# Recognition of an HxlR-family regulator by a designed minibinder

Target, an HxlR-family DNA-binding transcriptional regulator from Pseudonocardiaceae, or possibly one domain of it: MTGRTYGQFCGVARALELVGERWSLLVVRDLLLGPKRYTDLRQTLPKIPASILSARLNELEQAGVIRRRVLPQLDAAVVYELTEYGNELEPIMLQLGLWGARSLGEPGMDDVFTLDSAILSLYTTFRPEYAAGAHVTYEVHYGNMVVHAMVDDGMLKVAEGAYPDADLVIVPMGSIKPMLAGEMTPRQALDSGAVRVTGSPELLTRFAEMFRIPPAPARVAGLAVR

Starting minibinder, 85 residues: MISYNTLFSYLINKELNRFEEYLKYSGVPYTEEDIEKLERKLKKILREFLAAGFQDEDMPELRRKMAQATDEEFRELVKRYKAQQ

The two are predicted to dock like this:
């Protein structure tokens, strides 16, 4: 962080000086939902070189965006977490993720999709204006990873794990993004086998109304698909 | 894009997750009642801000108060565990 500037008197340029290095915002992303150990961050970012991860953590700490915390107990576990200042990036990160998801294509074979990303994607795509008066619990399977989303009159709570007696269990056979983006209707998803459900199929239609990704512009959509 | 209702629910759940992660990483045992106690404290803090007429500029202080409550509860559970050893 220190010693490098853009020579621009600009809040955007300053933000880039603090969090604009390669990998930096992905580290911030992985701390949004709570503290992580160094080894946990290595697992969610498997392509980052160890020396680069260490450098990014030091830089973010010096910028006051994250802190290192030694937790009290026998092993004195060291975790990284967002500071109060770093947590102010959260709404920005959620909006940036939604913006980027508009042109997101099919996942590659080796692409990483984590529990945190699954939880965050439901929060960022949630449209409370379509959830007024709704009282429904969804269980969503991302392969072996399971989350549940509780919708209560425009309020959303997302957590890890199955939910006993969920109103609908949703099992996408690939990415759920095409349905959330309106690229595939819920009926098309069911008929094609792209999504399987346990429970009332009408609740899948309600799910797609409440969790949405805005479409990309036509030019960018061609790039995202191909 | 995120409504205040979604944001407030998200913030409470984030603090509860941070609390639970602290306990797990520290090896400190906890129960569902311990989580529920913190949740009640966080909801009380939120209600106080809402009753005072919440504005966008109140968000940093709300986050600070919630984080302080989480840190205090974590310290109390660590203290309880050490007293039982």
């Amino acid at each position: 962080m220190t010693g490098r500037t853009y020579g621009q008197f600009c809040g955007v340029a300053r933000a880039l000086e603090l969090v604009g290095e390669r990998w930096s915002l992905l580290v911030v992303r992985d701390l949004l939902l709570g503290p992580k150990r160094y080894t946990d961050l290595r697992q969610t970012l498997p392509k980052i070189p160890a020396s680069i991860l260490s450098a990014r953590l030091n830089e973010l700490e010096q910028a006051g965006v994250i802190r290192r915390r030694v937790l009290p107990q026998l092993d004195a576990a060291v975790v990284y977490e967002l500071t109060e200042y770093g947590n102010e990036l959260e709404p920005i990160m959620l909006q940036l993720g939604l913006w980027g998801a508009r042109s997101l294509g099919e996942p590659g074979m080796d692409d990483v999709f984590t529990l945190d990303s699954a939880i965050l994607s439901l929060y960022t795509t949630f449209r409370p204006e379509y959830a007024a008066g709704a009282h429904v619990t969804y269980e969503v399977h991302y392969g072996n990873m399971v989350v549940h989303a509780m919708v209560d009159d425009g309020m959303l709570k997302v957590a890890e794990g199955a939910y006993p007696d969920a109103d609908l269990v949703i099992v996408p056979m690939g990415s759920i993004k095409p349905m959330l983006a309106g690229e595939m209707t819920p009926r098309q998803a069911l008929d094609s086998g792209a999504v399987r459900v346990t429970g009332s199929p009408e609740l899948l239609t309600r799910f797609a109304e409440m969790f949405r990704i805005p479409p990309a512009p036509a030019r960018v959509a061609g790039l995202a698909v191909r | 894009m995120i409504s205040y209702n979604t944001l407030f629910s998200y913030l409470i759940n984030k603090e509860l997750n941070r609390f639970e992660e602290y306990l797990k990483y520290s090896g400190v045992p906890y129960t569902e009642e311990d989580i529920e106690k913190l949740e009640r404290k966080l909801k009380k803090i939120l209600r106080e801000f809402l009753a005072a007429g919440f504005q966008d500029e109140d968000m940093p202080e709300l986050r600070r108060k919630m984080a302080q409550a989480t840190d205090e509860e974590f310290r109390e559970l660590v203290k309880r565990y050490k007293a039982q050893q």

The site ran from the target's Pro35, Arg69 and Leu71, past Leu33, Glu90 and Tyr123, to the strand spanning Met155 to Val158. The binder's first helix lay along this surface, with further contacts from its N-terminus and third helix.

All structures and changes in binding were computed, and none was checked by measurement. Each trial made one or more replacements in the best binder so far, called the reference.

## Trial 1. Position 18

With arginine 18 changed to aspartate, the binder was predicted to be far looser than the reference, and the replacement was dropped. Arg18 had rested against the target's Pro35, close to the like charge of Arg69. Reversing its charge might seem helpful, but the variant could not be placed reliably on the target, leaving no contacts to explain the loss.

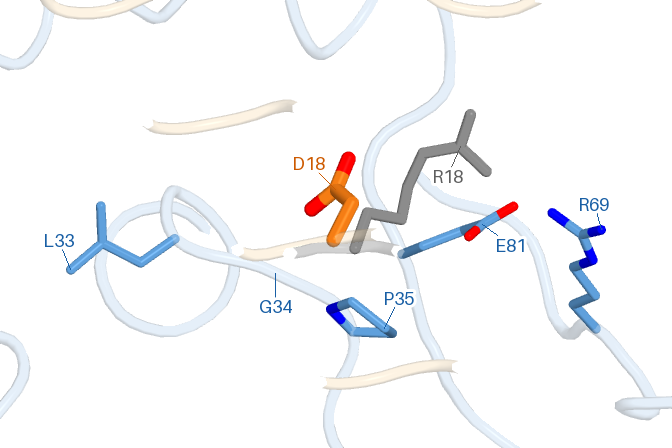
Arginine 18 to aspartate, with the old side chain in gray, the new one in orange and target residues, including Pro35, Arg69 and Glu81, in blue. These views use one predicted model apiece and draw its polar contacts as dashes; the discussion ignores those that don't recur across predictions.

## Trial 2. Position 10

Changing tyrosine 10 to phenylalanine gave a form predicted to grip the target far more tightly, and it became the reference. The ring lost its hydrogen bond to the target's Glu90, stayed against Leu33, Glu90, Leu120 and Tyr123, and also reached Leu32. This largely nonpolar pocket probably suited a plain ring, since burying a hydroxyl can cost more than its hydrogen bond repays.

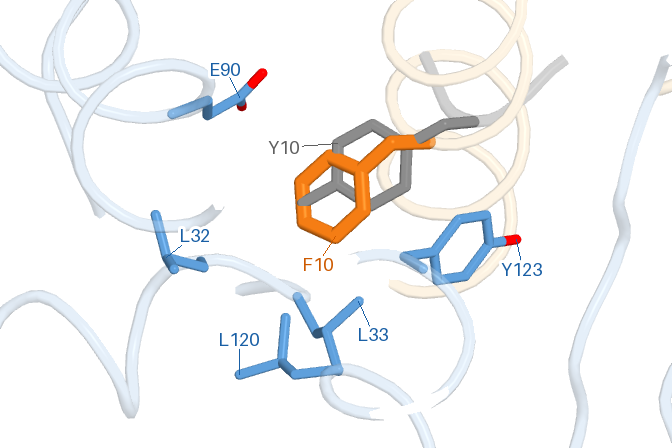
Tyrosine 10 to phenylalanine among the target's Leu32, Leu33, Glu90, Leu120 and Tyr123.

## Trial 3. Position 13

For asparagine 13 to glutamine, the model expected binding to hold, and the reference stood. Asn13 had formed hydrogen bonds to the target's Tyr123 and the backbone of Val158. The longer amide lost these but still touched Tyr123. A new bond from the binder's Asn5 to the backbone of the target's Gly154 may have compensated.

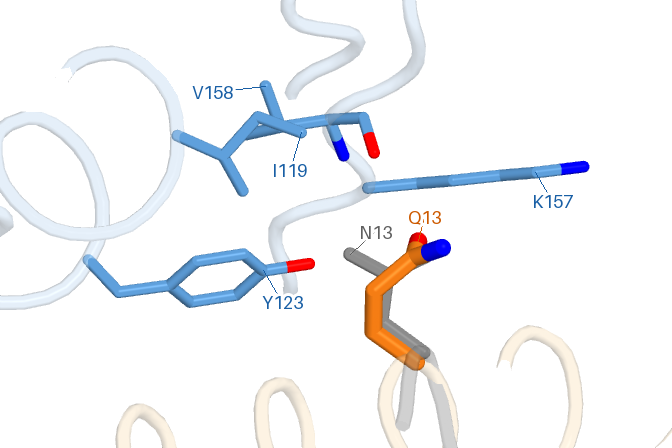
Asparagine 13 to glutamine beside the target's Ile119, Tyr123, Lys157 and Val158.

## Trial 4. Positions 2, 6 and 14

A variant combining isoleucine 2 to valine, threonine 6 to aspartate and lysine 14 to leucine was modelled as a much weaker binder and set aside. Lys14 had made a salt bridge with the target's Glu90 and a hydrogen bond to Asn87, whereas leucine only touched Leu33. Val2 lost the isoleucine's hold on the target's Leu94 and Gln95, and Asp6 lay against the target's Pro128. The lost polar bonds plausibly mattered, although no replacement was tested alone.

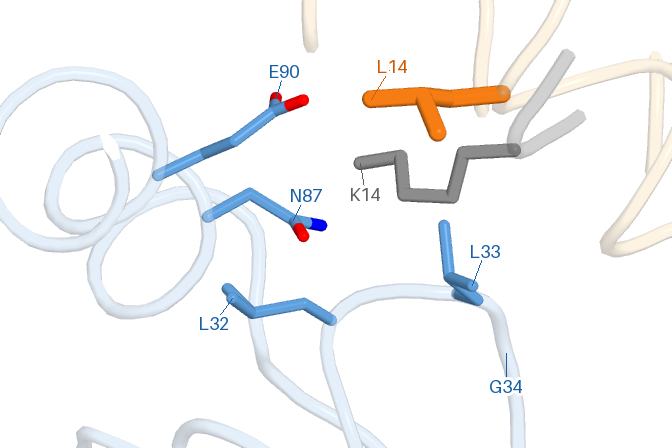
Lysine 14 to leucine near the target's Leu33, Asn87 and Glu90.

## Trial 5. Position 5

According to the structural model, asparagine 5 to glutamine increased binding, and the replacement was carried forward. Gln5 retained contact with the target's Pro128 and Met155 and added hydrogen bonds to the backbone of Asp153 and Gly154. The extra methylene probably brought the amide within reach of that loop.

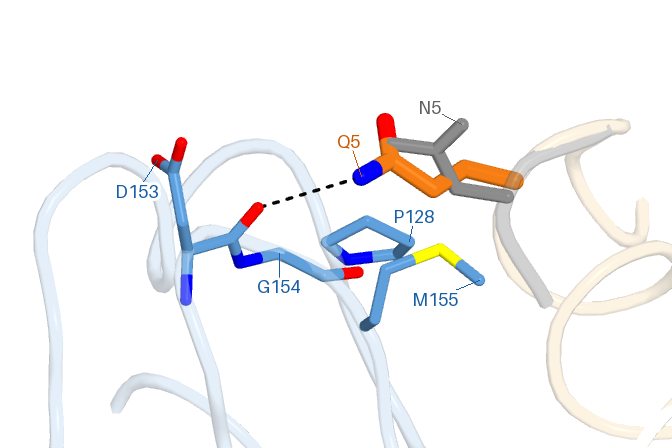
Asparagine 5 to glutamine with the target's Pro128, Asp153, Gly154 and Met155.

## Trial 6. Positions 13, 14 and 63

Together, asparagine 13 to glycine, lysine 14 to arginine and arginine 63 to threonine gave a binder predicted to be looser than the reference, which was retained. Arg14 preserved the lysine's bonds to the target's Asn87 and Glu90, but Thr63 lost the arginine's links to the same pair. Gly13 gave up hydrogen bonds to the target's Tyr123 and Val158, and glycine also tends to destabilize helices. Positions 13 and 63 were therefore the likelier causes.

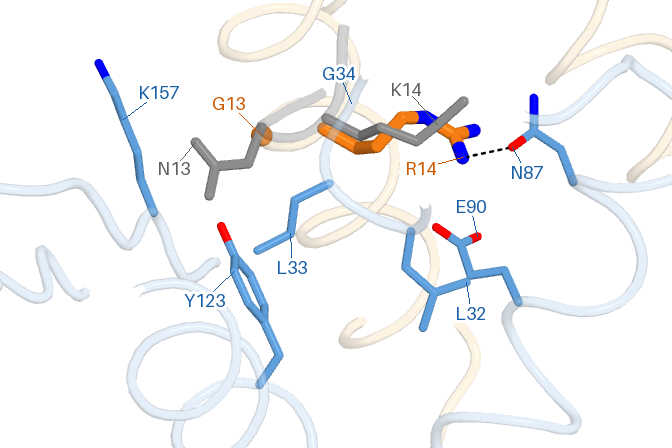
Lysine 14 to arginine and asparagine 13 to glycine near the target's Leu33, Asn87, Glu90 and Tyr123.

## Trial 7. Position 23

The form with leucine 23 changed to alanine was predicted to grip about as tightly as the reference and was not adopted. Neither side chain made lasting contact with the target, which probably explains why trimming it mattered so little.

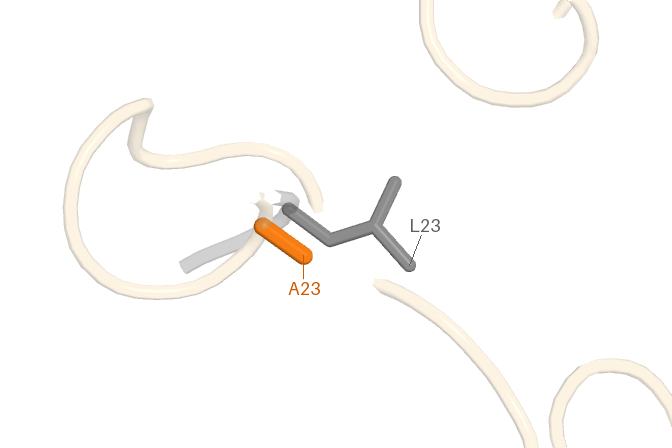
Leucine 23 to alanine, with no target residue near enough to be drawn.

## Trial 8. Positions 8, 9 and 18

For phenylalanine 8 to valine, serine 9 to phenylalanine and arginine 18 to tyrosine, the model expected binding to fall sharply, and the set was discarded. Ser9 had bonded to the backbone of the target's Leu156, while the bulky Phe9 leaned on Met155 instead. Val8 made no lasting contact, and Tyr18 spread over the target's Leu33, Gly34 and Pro35. The binder shifted, and its Gln5 let go of the target's Gly154. Crowding at position 9 was one possible cause.

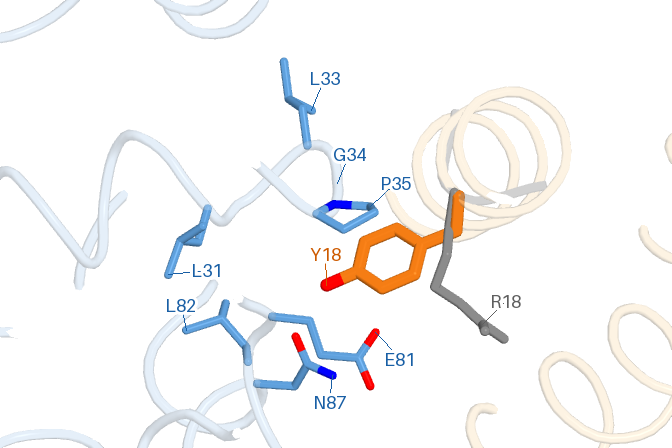
Arginine 18 to tyrosine beside the target's Leu33, Gly34, Pro35 and Glu81.

## Trial 9. Position 13

Asparagine 13 to glutamine, now modelled in a binder carrying Gln5, seemed to make no difference to binding, and the reference stood. This time Gln13 kept the hydrogen bonds to the target's Tyr123 and Val158 and added packing against Ile119 and Val158. Meanwhile, the binder's Gln5 lost touch with the target's Met155, so local gains may have been offset elsewhere.

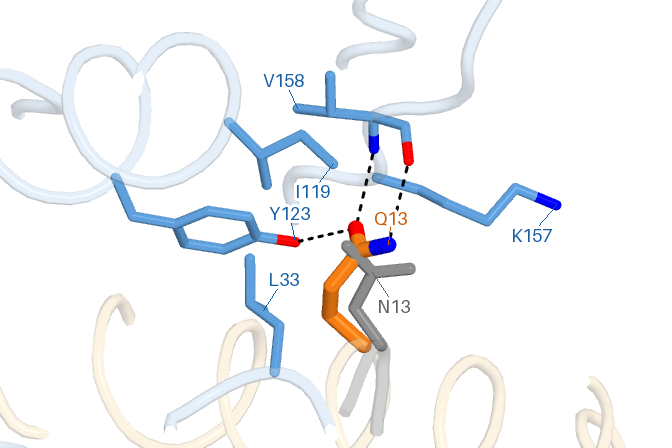
Asparagine 13 to glutamine among the target's Leu33, Ile119, Tyr123 and Val158.

## Trial 10. Position 2

In the structural model, isoleucine 2 to serine decreased binding, so isoleucine stayed. Ile2 had lain against the target's Leu94, Gln95 and Thr124, with its backbone bonded to Gln95. Serine only grazed the target's Pro128, and the binder's Gln5, Thr6 and Lys14 also lost contacts. A sizeable nonpolar side chain apparently helped pin down the N-terminus.

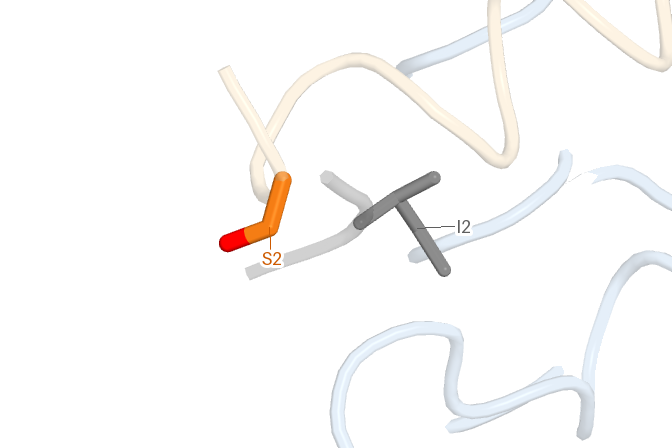
Isoleucine 2 to serine, with the old binder laid onto the new pose and no target residue near enough to be drawn.

## Trial 11. Positions 14, 22 and 63

With lysine 14 to leucine, tyrosine 22 to proline and arginine 63 to lysine, the predicted complex was far looser, and the reference was kept. No reliable binding arrangement emerged, so any explanation rests on the old contacts. Leucine could not reproduce the salt bridge from Lys14 to the target's Glu90. Proline could not supply the tyrosine's hydrogen bonds to the target's Arg69 and Glu81, and may also have distorted the first helix.

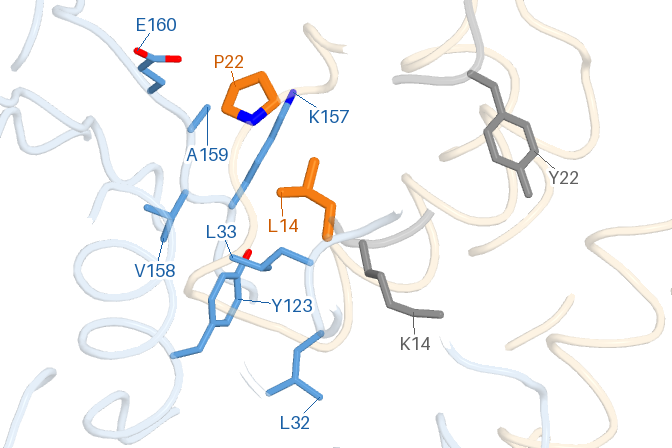
Tyrosine 22 to proline and lysine 14 to leucine, laid onto the earlier design's pose, with target residues including Leu32, Leu33, Tyr123 and Val158.

## Trial 12. Position 63

Changing arginine 63 to alanine produced a form expected to grip less tightly, and it was dropped. From the third helix, Arg63 had made a salt bridge with the target's Glu90 and a hydrogen bond to the backbone of Asn87. Alanine had no lasting contact. This single replacement suggested that the arginine's reach and charge contributed in their own right.

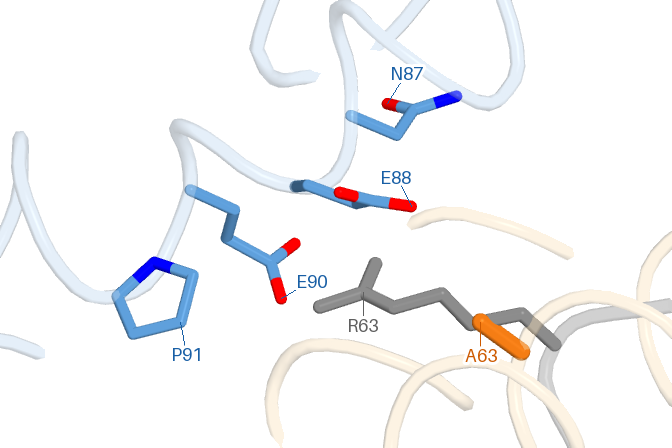
Arginine 63 to alanine opposite the target's Asn87, Glu88, Glu90 and Pro91.

## Trial 13. Positions 13, 15 and 21

For asparagine 13 to glutamine, glutamate 15 to glutamine and glutamate 21 to leucine, the model expected binding to rise, and all three entered the reference. Gln13 made the same contacts as in trial 9, while position 15 remained clear of the target. Leu21 covered the target's Gly34 as well as Pro35, and the binder's Tyr25 gained packing against the target's Lys36 and Asp40.

Because Gln13 alone had been neutral, the gain probably required at least one of the other replacements. A nonpolar side chain on the glycine and proline of the loop was a plausible source, but its effect was not separated from the removal of charge at position 15.

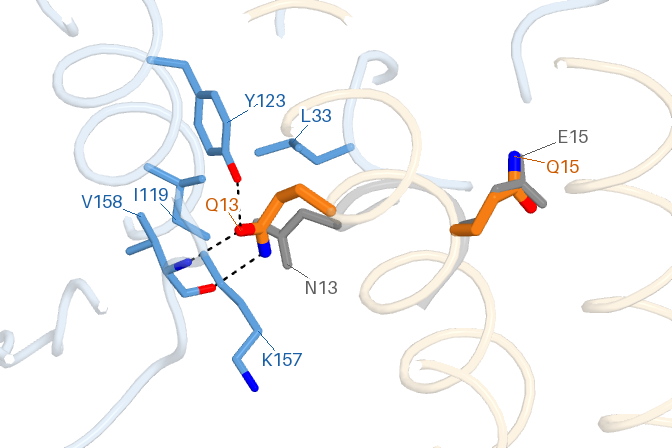
Asparagine 13 to glutamine and glutamate 15 to glutamine, with the target's Ile119, Tyr123, Lys157 and Val158.

## Trial 14. Position 17

Modelled on the target, the variant with asparagine 17 changed to tryptophan seemed a much weaker binder and was rejected. The indole kept contact with the target's Leu33 and reached Ile119. However, the binder's Gln13 lost its hydrogen bond to the target's Tyr123 and its packing against Val158, and Phe10 parted from the target's Leu94. The large ring probably won its place at its neighbours' expense.

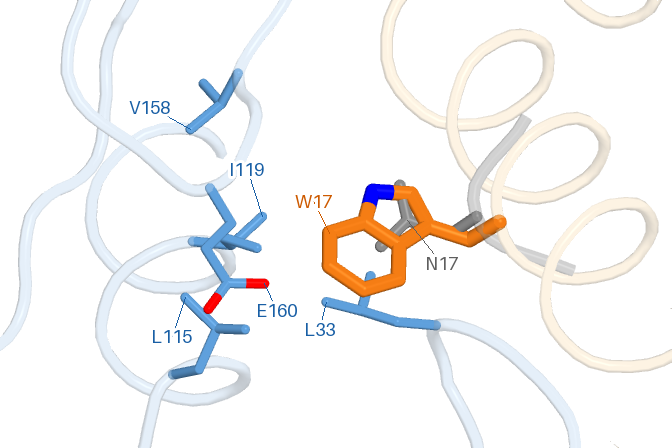
Asparagine 17 to tryptophan among the target's Leu33, Leu115, Ile119 and Val158.

## Trial 15. Position 82

According to the model, lysine 82 to asparagine left binding essentially unaffected, and lysine was retained. Asn82 formed a hydrogen bond to the target's Gln73, which the lysine had only brushed. Such a peripheral bond may have been worth little more than the bonds to water it replaced.

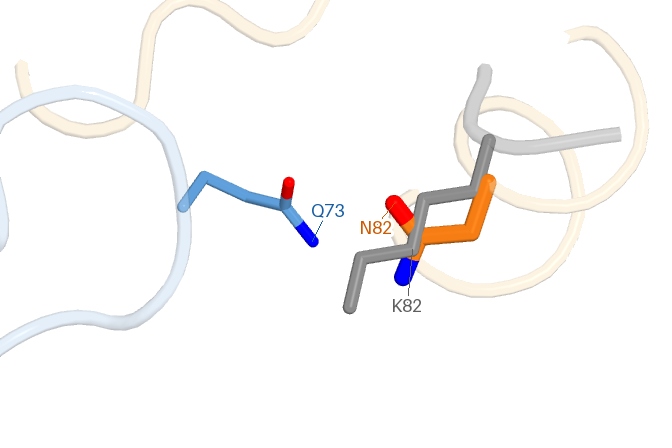
Lysine 82 to asparagine beside the target's Gln73.

## Trial 16. Position 46

With leucine 46 changed to methionine, predicted binding was on a par with the reference, which stayed in place. From the second helix, methionine settled against the target's Met155, where leucine had made only glancing contact. The added packing was apparently too modest to matter.

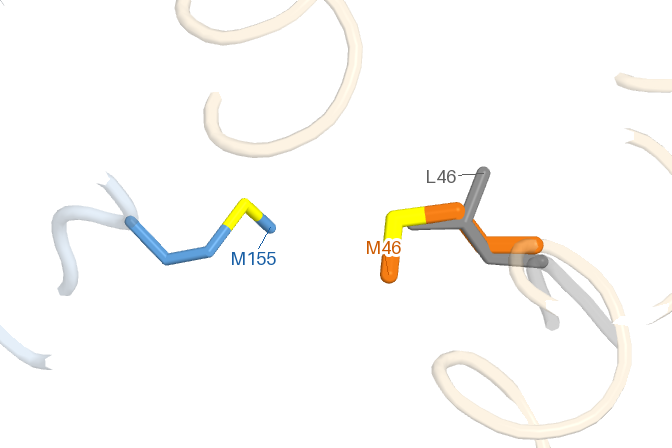
Leucine 46 to methionine next to the target's Met155.

## Trial 17. Positions 9, 26 and 63

The form combining serine 9 to isoleucine, serine 26 to leucine and arginine 63 to leucine was predicted to grip far less tightly and was discarded. All three found target surface to lie against: Ile9 around Tyr123, Phe126 and Leu156, Leu26 at Leu71 and Gln73, and Leu63 at Glu88. Yet the hydrogen bonds to the target's backbone at Leu156, Gly154 and Asn87 disappeared, as did the salt bridge from Arg63. The extra nonpolar contact seemingly could not make up for them.

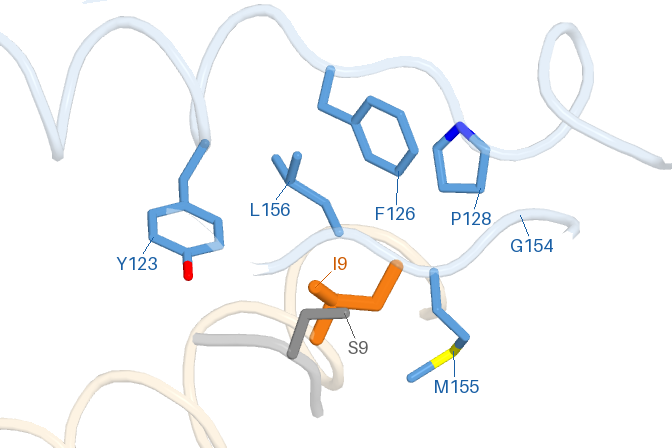
Serine 9 to isoleucine among the target's Tyr123, Phe126, Pro128, Met155 and Leu156.

## Trial 18. Position 16

For leucine 16 to tyrosine, the model expected binding to fall, and leucine was kept. Leu16 had only skimmed the target's Lys157, and tyrosine made no lasting contact, so local interactions did not explain the result. The effect may have been indirect, since Gln5 lost its bond to the target's Gly154 and Tyr25 its contact with the target's Pro35.

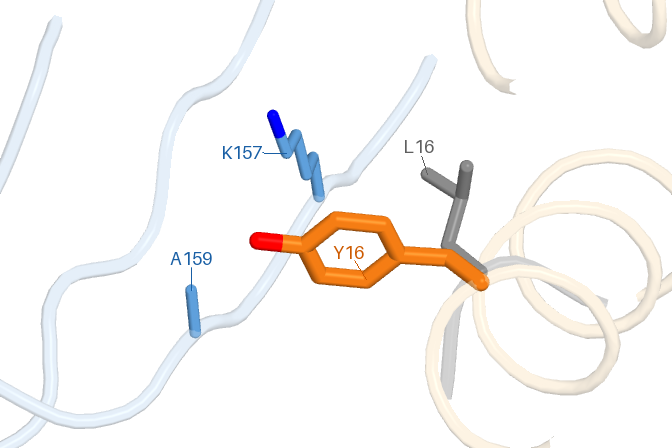
Leucine 16 to tyrosine near the target's Lys157 and Ala159.

## The resulting design

The best design overall came from trial 13: MISYQTLFSFLIQKQLNRFELYLKYSGVPYTEEDIEKLERKLKKILREFLAAGFQDEDMPELRRKMAQATDEEFRELVKRYKAQQ

It differed from the start by Gln5, Phe10, Gln13, Gln15 and Leu21. Its predicted binding was far stronger, and its interface was modelled with confidence.

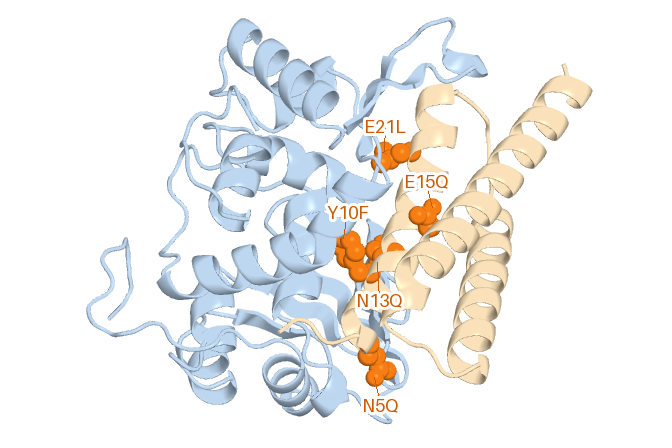
The whole final complex, with the target in pale blue, the binder in pale orange and the side chains that differ from the start as orange spheres.

## What the target asks of a binder

The predictions favored a helix anchored by phenylalanine rather than tyrosine at position 10, among the target's Leu32, Leu33, Leu120 and Tyr123. Toward the N-terminus, they favored a sizeable nonpolar residue at position 2, glutamine at 5 to reach the target's backbone and, on evidence from combined replacements only, a small hydrogen-bonding residue at 9. Either asparagine or glutamine served at 13.

The better models kept long, positively charged side chains at 14 and 63, facing the target's Asn87 and Glu90, though only 63 was tested alone. Around the target's Pro35, they retained the binder's Arg18, along with Tyr22 and Tyr25, whose side chains combined packing with hydrogen bonds. Leucine at 21 was favored as part of a group.

The predictions argued against aspartate at 18, tryptophan at 17, tyrosine at 16, and combinations that traded polar bonds for nonpolar bulk or put proline in the first helix. Extra peripheral contacts at 46 and 82 brought no predicted gain.